# An antibody Fv against a Rho-binding antiterminator

The target is a Rho-binding antiterminator from Shewanella, or possibly one domain of it. The site combined a helical face, carrying both acidic and hydrophobic side chains, with an adjoining loop and neighbouring strands. Nothing was measured for this work: every structure and outcome came from a computer prediction.

Target sequence: MKQSEEQNILACEYHDYIEIICLYRYNVTITLTDNRLIQGQFHTTGFTTHQQHKYEVIKGFDDNQHPIEVKLTEIVKIDVNNQNAQFSSVRFDL

Starting heavy and light variable domains: VH: QVQLVESGGGVVQPGRSLRLSCAASGFTFSDYFMHWVRQAPGKGLEWVAVMAARSRVKDYVDSVKGRFTISRDNSKNTLYLQMNRLRAEDTAVYYCARDSFFSTVIGPTMDFGGLDVWGQGTTVTVSS VL: DIQMTQSPSSLSASVGDRVTITCRASQGISNDLGWYQQKPGKAPKRLIYAASNLESGVPSRFSGSGSGTEFTLTISSVQPEDFVTYYCLQGRGLPWTFGGGTKVEIK

A model of the two together, with the target as the first chain:
């Protein structure tokens, strides 16, 4: 594992929220570190490699059914749009 | 070869406990959500529980909530089902199964889901 | 809870017949539906995932169709080894739920 992995891997407690949105297939709005908003439904996690560094991602589809990936280290906030969800919003400490 | 092997079944009296184990091999266990499914004698399949890949997230069918605990040890490639206060209606073959729908495996395409790998099952009989 | 109604519960067929099995969901599940085969005394085996995709190694006589609430497994020309039990499974919402099963018997 490369030294930069710690900077690119989300803290363990935030994995609970990521795995919840995937397990229940919630419709979510994700706020990124650059203030972009991504809306979609995410189904799984994984890793992507860029310049020999591994980055943990969530994978899913946006509202137009296009495949998307989001790096976990770029997430500021996840808002859940479903009613009666396990949580309504979570902010990540980046 | 991808394989799941259950163990720990047996004959017990109502109110007793059993712990089932599922040993995984041939794949990166920590990348997959894992499930328990049971089948009572002569009956259909019933989903029992799910355990997330790397977090403590889990869920159960209502009939076992508060009595059964799913857990895993990723360092031992093993899934567990702790079954307390067993009832006659818990009598079944118990299967562990791998969730292909949720995977952390890096790839060019997204997997679509269900239970793609099953163990052979272990039999639990609850009778007086 | 999402209920899956599978029909028929059993059917009789001759080798070479076309066999059709149906699952109906109590609410929309998109394509989050799989079909499973179970031989007596054995674990289930997945045949179809995402409603219509054939699992690797499964004969092409098996096909799946449908989306939303109604789904069909078709065996275009049933073979001797196909006279076993079939289940659908929805994976859209917890608890995941199976259909009641369809036993395919030789006539």

Residues are numbered sequentially along each chain, without an antibody numbering scheme. Binder residues are marked heavy or light, and the others belong to the target. Each step altered the current lead, initially the starting design.

## The heavy chain against the helix

Step 1 paired heavy A53S with light W96F, and predicted affinity stayed level with the starting design. In CDR-H2, the serine turned a faint contact with target E19 into a hydrogen bond. In CDR-L3, the tryptophan had only grazed target R25, and the phenylalanine found no consistent partner. The new bond brought no net benefit in this pairing, and neither replacement was kept.

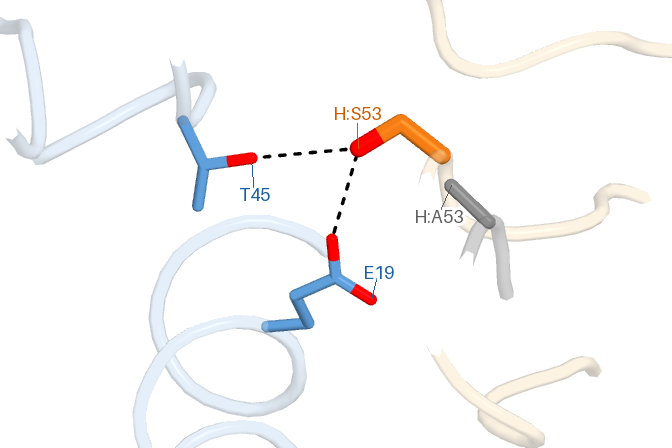
Heavy A53S near target E19 and T45, with the old side chain in gray, the new one in orange and target residues in blue. In every panel, a dashed line is a polar contact in that particular model; the text goes by what most predictions agree on, which may be fewer bonds.

The heavy F33S variant of step 2 was a weaker predicted binder and was dropped. This CDR-H1 phenylalanine had rested against target E19 and L23, whereas the serine variant could not be placed reliably. A small polar side chain probably left too little surface to cover the leucine.

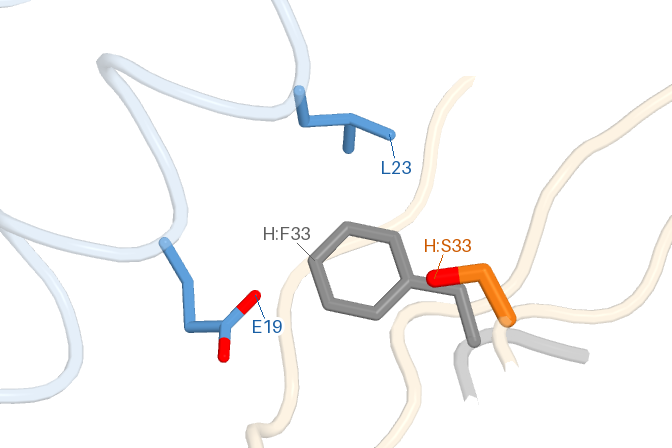
Heavy F33S with target E19 and L23.

## CDR-L3 and CDR-H3 beside the strands

Introducing light R92Q in step 3 improved predicted binding, and this became the current lead. Both arginine and glutamine made only glancing contact with target R25 and Q41, while heavy F102 gained a contact with target G46. Removing a positive charge beside R25 may have eased repulsion, though the local contacts did not show the cause.

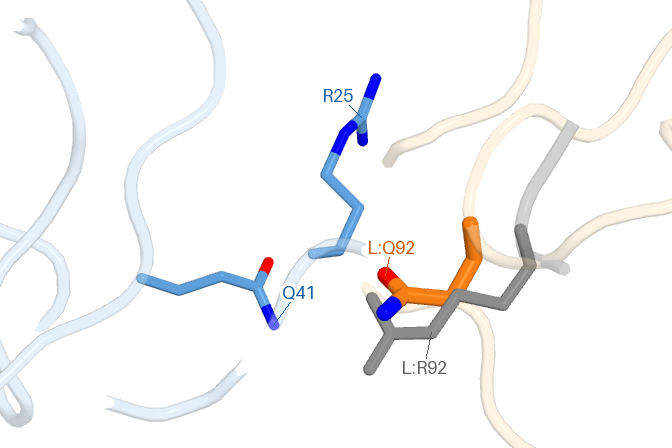
Light R92Q with target R25 and Q41.

After heavy F102I and heavy P108R in step 4, predicted affinity fell sharply, and both were discarded. The phenylalanine had lain against target T45 and G46, and the proline had brushed P67. The variant had no trustworthy bound arrangement. Losing a flat ring over the strand could have hurt, as could swapping a loop-stiffening proline for a long, charged residue, but the two effects could not be separated.

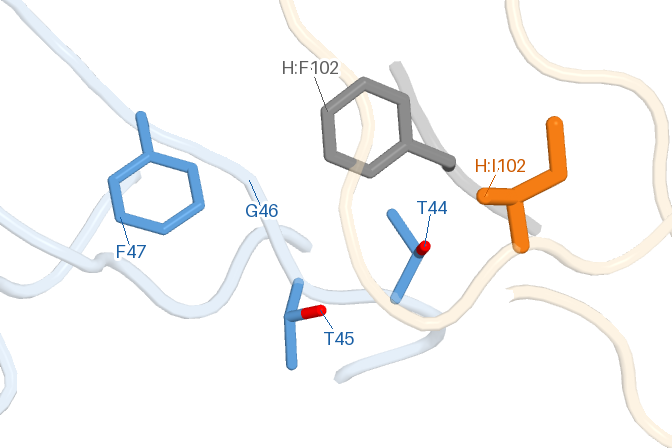
Heavy F102I with target T44, T45, G46 and F47.

Step 5's heavy F101Y variant was predicted to bind more weakly than the current lead and was set aside. The tyrosine preserved the phenylalanine's contacts with target H43 and T44 and added a backbone hydrogen bond with T44. These contacts did not explain the loss. One possibility is that the extra hydroxyl was awkward to accommodate against the strand.

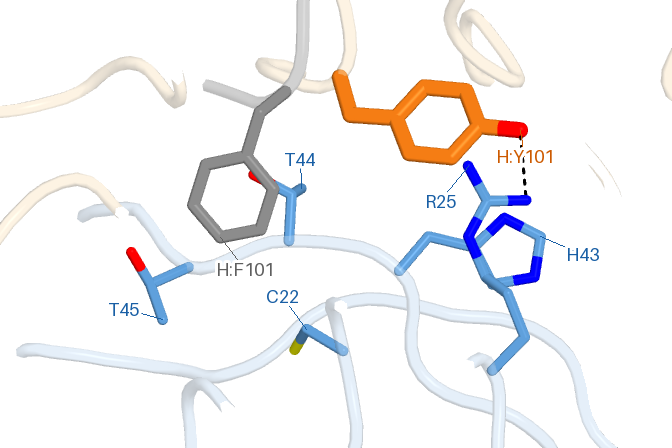
Heavy F101Y with target C22, R25, H43, T44 and T45.

## Around target L23, Y24 and R25

Putting in heavy F33Y at step 6 weakened predicted binding, so phenylalanine stayed. The ring still met target E19 and L23. Elsewhere, heavy R56 gained a salt bridge with target D16, and heavy V57 reached L23, so the contacts offered no obvious reason for the decline. Since serine had also fared worse, the position seemed to prefer a large side chain without a polar group.

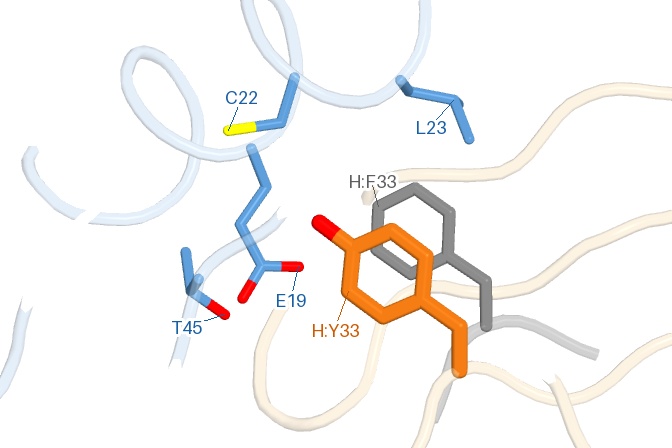
Heavy F33Y with target E19, C22, L23 and T45.

With light L94V in step 7, the binder gained predicted affinity and became the current lead. Valine sat against target L23 and Y24, just as leucine had. Both are hydrophobic and suit that patch, and the unchanged contacts left the gain unexplained.

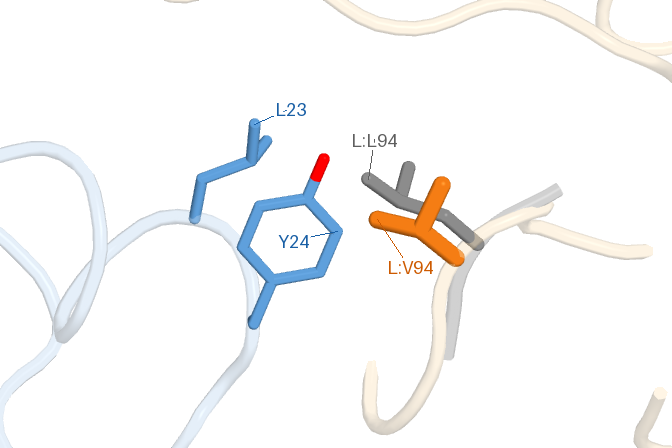
Light L94V with target L23 and Y24.

The light G91A variant in step 8 was a weaker binder in the prediction and was not retained. The glycine had formed a backbone hydrogen bond with target R25, which the alanine scarcely reached. Hydrogen bonds from heavy R54 to target T45 and from light Q92 to target Q41 also disappeared, as did the contact between heavy M110 and target G60. Glycine permits backbone shapes that alanine resists, so the added methyl may have shifted the loop.

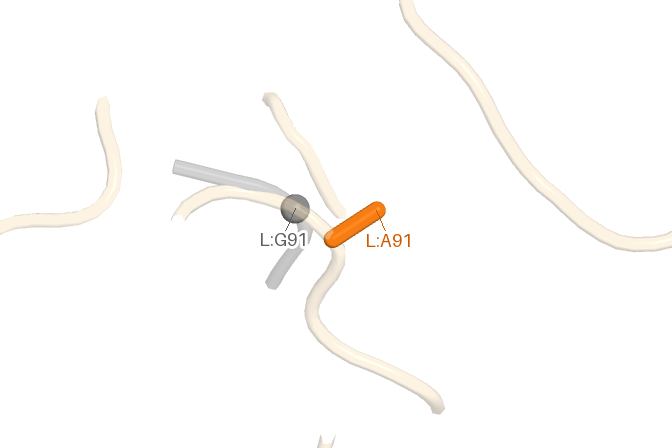
A close-up of light G91A.

## The heavy loops around target E19

Step 9 combined heavy F33Y with heavy R54H. Predicted binding weakened, and the pair was dropped. The tyrosine again kept its contacts with target E19 and L23. The arginine had formed a salt bridge with target E56, hydrogen-bonded to T45 and leaned against F47. The shorter, mostly neutral histidine retained only the backbone hydrogen bond with E19, and heavy A53 lost its own bond to that residue. Because F33Y had already fared worse alone, the histidine's share of the loss was uncertain.

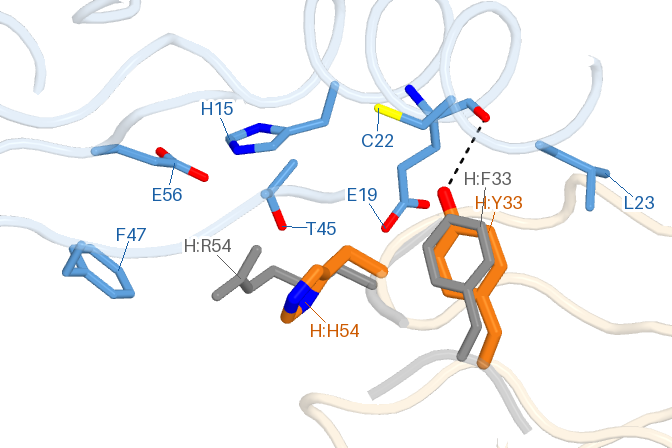
Heavy R54H and F33Y with target H15, E19, C22, L23, T45, F47 and E56.

After heavy F101Y in step 10, now on the lead carrying light V94, predicted affinity again declined and the replacement was rejected. The phenylalanine had contacted target H43, T44 and K59, while the tyrosine lay along T44, T45 and G46. Heavy D59 lost its packing against target Y24, and light Q92 its hydrogen bond to target Q41. Losses in both backgrounds suggested that tyrosine fitted poorly here.

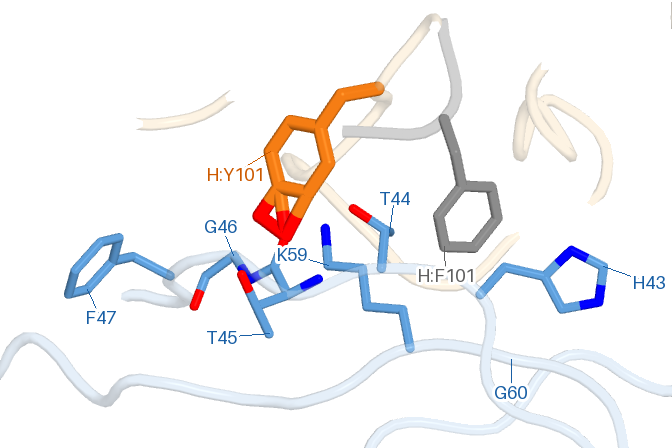
Heavy F101Y with target H43, T44, T45, G46, F47, K59 and G60.

Step 11's variant, heavy S55A with light S30I, was a stronger predicted binder and took over as the current lead. Heavy S55 had touched target D16 and hydrogen-bonded to E19, but the alanine made no lasting contact. In CDR-L1, a hydrogen bond to target Q65 gave way to the isoleucine's faint contacts with Q41 and Q65.

Meanwhile, heavy R54 gave up its bond to target T45, settled against H15 and E19, and hydrogen-bonded to H15. The packing of heavy D59 against target Y24 and the bond from light Q92 to target Q41 were lost. The arginine's new seat may have outweighed these losses, but neither replacement could be credited alone.

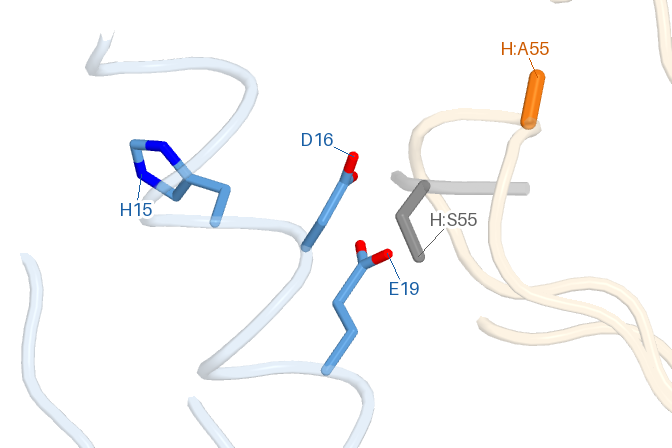
Heavy S55A with target H15, D16 and E19.

Introducing heavy A52R in step 12 greatly weakened predicted binding, and alanine remained. It had been tucked against target E19, and with arginine no dependable complex emerged. A positive charge might seem a good match for glutamate, but there was probably no room for so long a side chain.

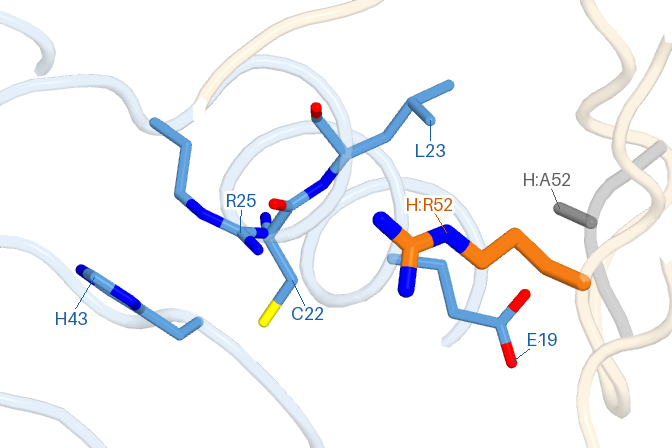
Heavy A52R with target E19, C22, L23, R25 and H43.

## CDR-H3 across the strands

With heavy T104D and heavy M110L in step 13, predicted affinity matched the current lead, which stayed in place. The threonine had skimmed target K59, and the aspartate formed no steady interaction despite its complementary charge. The methionine had covered target K59, G60 and F61, whereas leucine met F61 and P67. Heavy G107 gained a backbone hydrogen bond with K59, while heavy A53 lost its bond to target E19 and heavy R54 its salt bridge with target E56. These shifts may have offset one another.

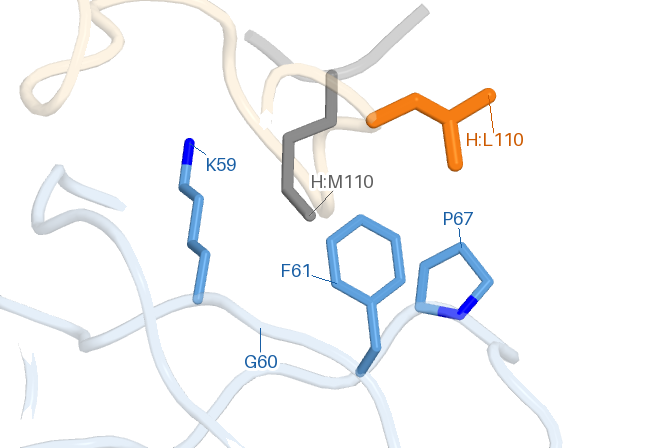
Heavy M110L with target K59, G60, F61 and P67.

The heavy F101I variant of step 14 was an equivalent predicted binder and was not adopted. Phenylalanine had contacted target C22, T44 and T45. Isoleucine met H43 and T44, with a backbone hydrogen bond to T44. Heavy I106 reached target K59, and the salt bridge from heavy R54 to target E56 was lost. Taken with the tyrosine results, this suggested that nonpolar character mattered more here than a ring.

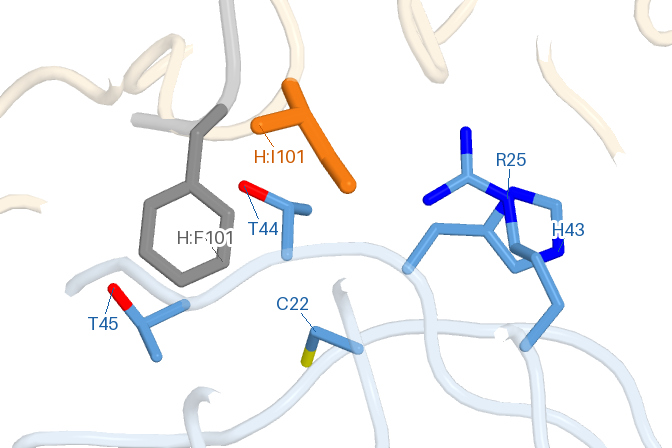
Heavy F101I with target C22, R25, H43, T44 and T45.

## CDR-L3 over the hydrophobic patch

Introducing light V94M in step 15 left predicted binding about the same, so valine was kept. Methionine covered the same target residues, L23 and Y24. Heavy D59 regained its packing against Y24, and light Q92 its hydrogen bond to target Q41, without a clear benefit. The patch apparently tolerated a longer hydrophobic side chain.

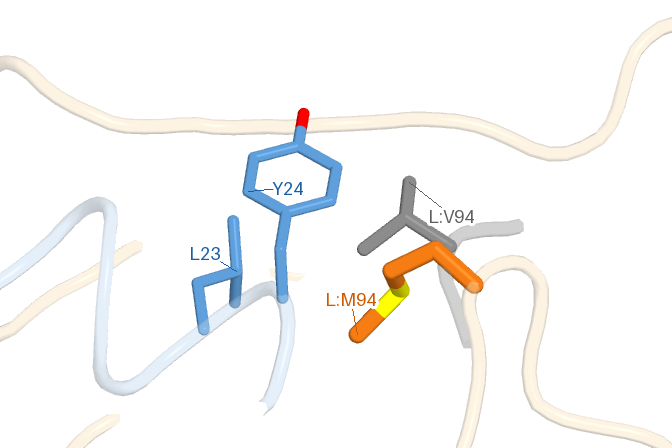
Light V94M with target L23 and Y24.

After light V94L in step 16, predicted affinity was on a par with the current lead, which again stood. Leucine met target L23 and Y24 as valine had, and light Q92 recovered its bond to target Q41. This reversed step 7 without undoing its gain, so valine's advantage either depended on the background or was less firm than it first appeared.

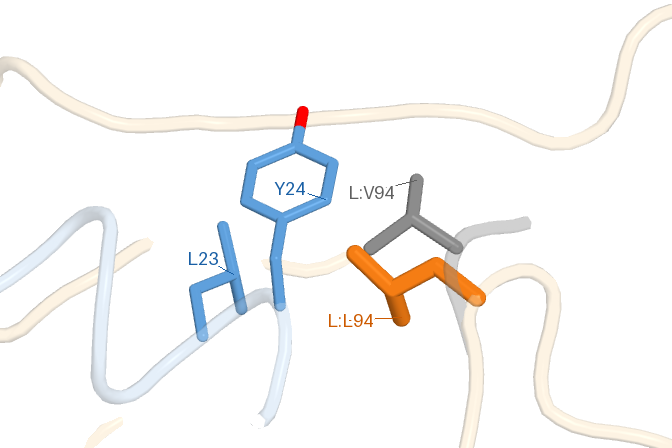
Light V94L with target L23 and Y24.

## The whole interface

The best design was the lead from step 11, carrying heavy S55A and light S30I, R92Q and L94V. It was predicted to bind far better than the starting design, although confidence in its modelled interface was only moderate.

Final sequences: VH: QVQLVESGGGVVQPGRSLRLSCAASGFTFSDYFMHWVRQAPGKGLEWVAVMAARARVKDYVDSVKGRFTISRDNSKNTLYLQMNRLRAEDTAVYYCARDSFFSTVIGPTMDFGGLDVWGQGTTVTVSS VL: DIQMTQSPSSLSASVGDRVTITCRASQGIINDLGWYQQKPGKAPKRLIYAASNLESGVPSRFSGSGSGTEFTLTISSVQPEDFVTYYCLQGQGVPWTFGGGTKVEIK

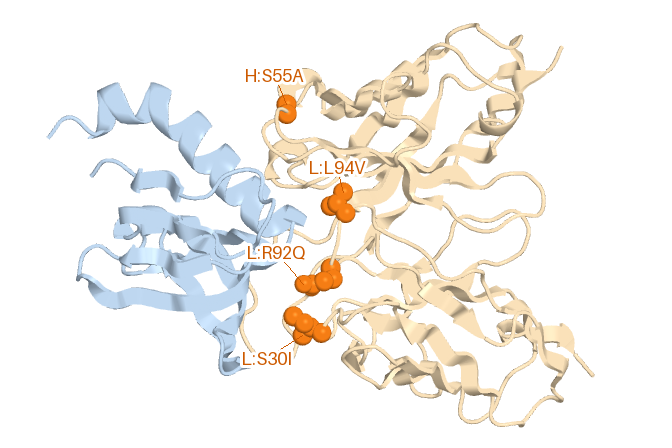
The final complex, with the target in pale blue, the binder in pale orange and side chains that differ from the start as orange spheres.

The predictions favored hydrophobic cover for target L23 and Y24: phenylalanine at heavy 33, supported by heavy V50, and valine, leucine or methionine at light 94. Beside target E19, they favored a small residue at heavy 52. Heavy R54 and R56 supplied positive charges for target E56 and D16, though neither was tested alone. Along the strands, heavy 101 accepted phenylalanine or isoleucine, while heavy F102, M110 and F112 covered the surface around target G46, F47 and F61. Near target R25, the predictions favored glycine at light 91 and neutral glutamine at light 92, with light D32 providing a salt bridge. Heavy A55 and light I30 were supported only as a pair.

The predictions argued against hydroxyl-bearing replacements at heavy 33 and 101, arginine at heavy 52, alanine at light 91, and the combination of heavy F102I and P108R. Overall, they favored close nonpolar fit and relief from like charges, and an extra hydrogen bond was no guarantee of improvement.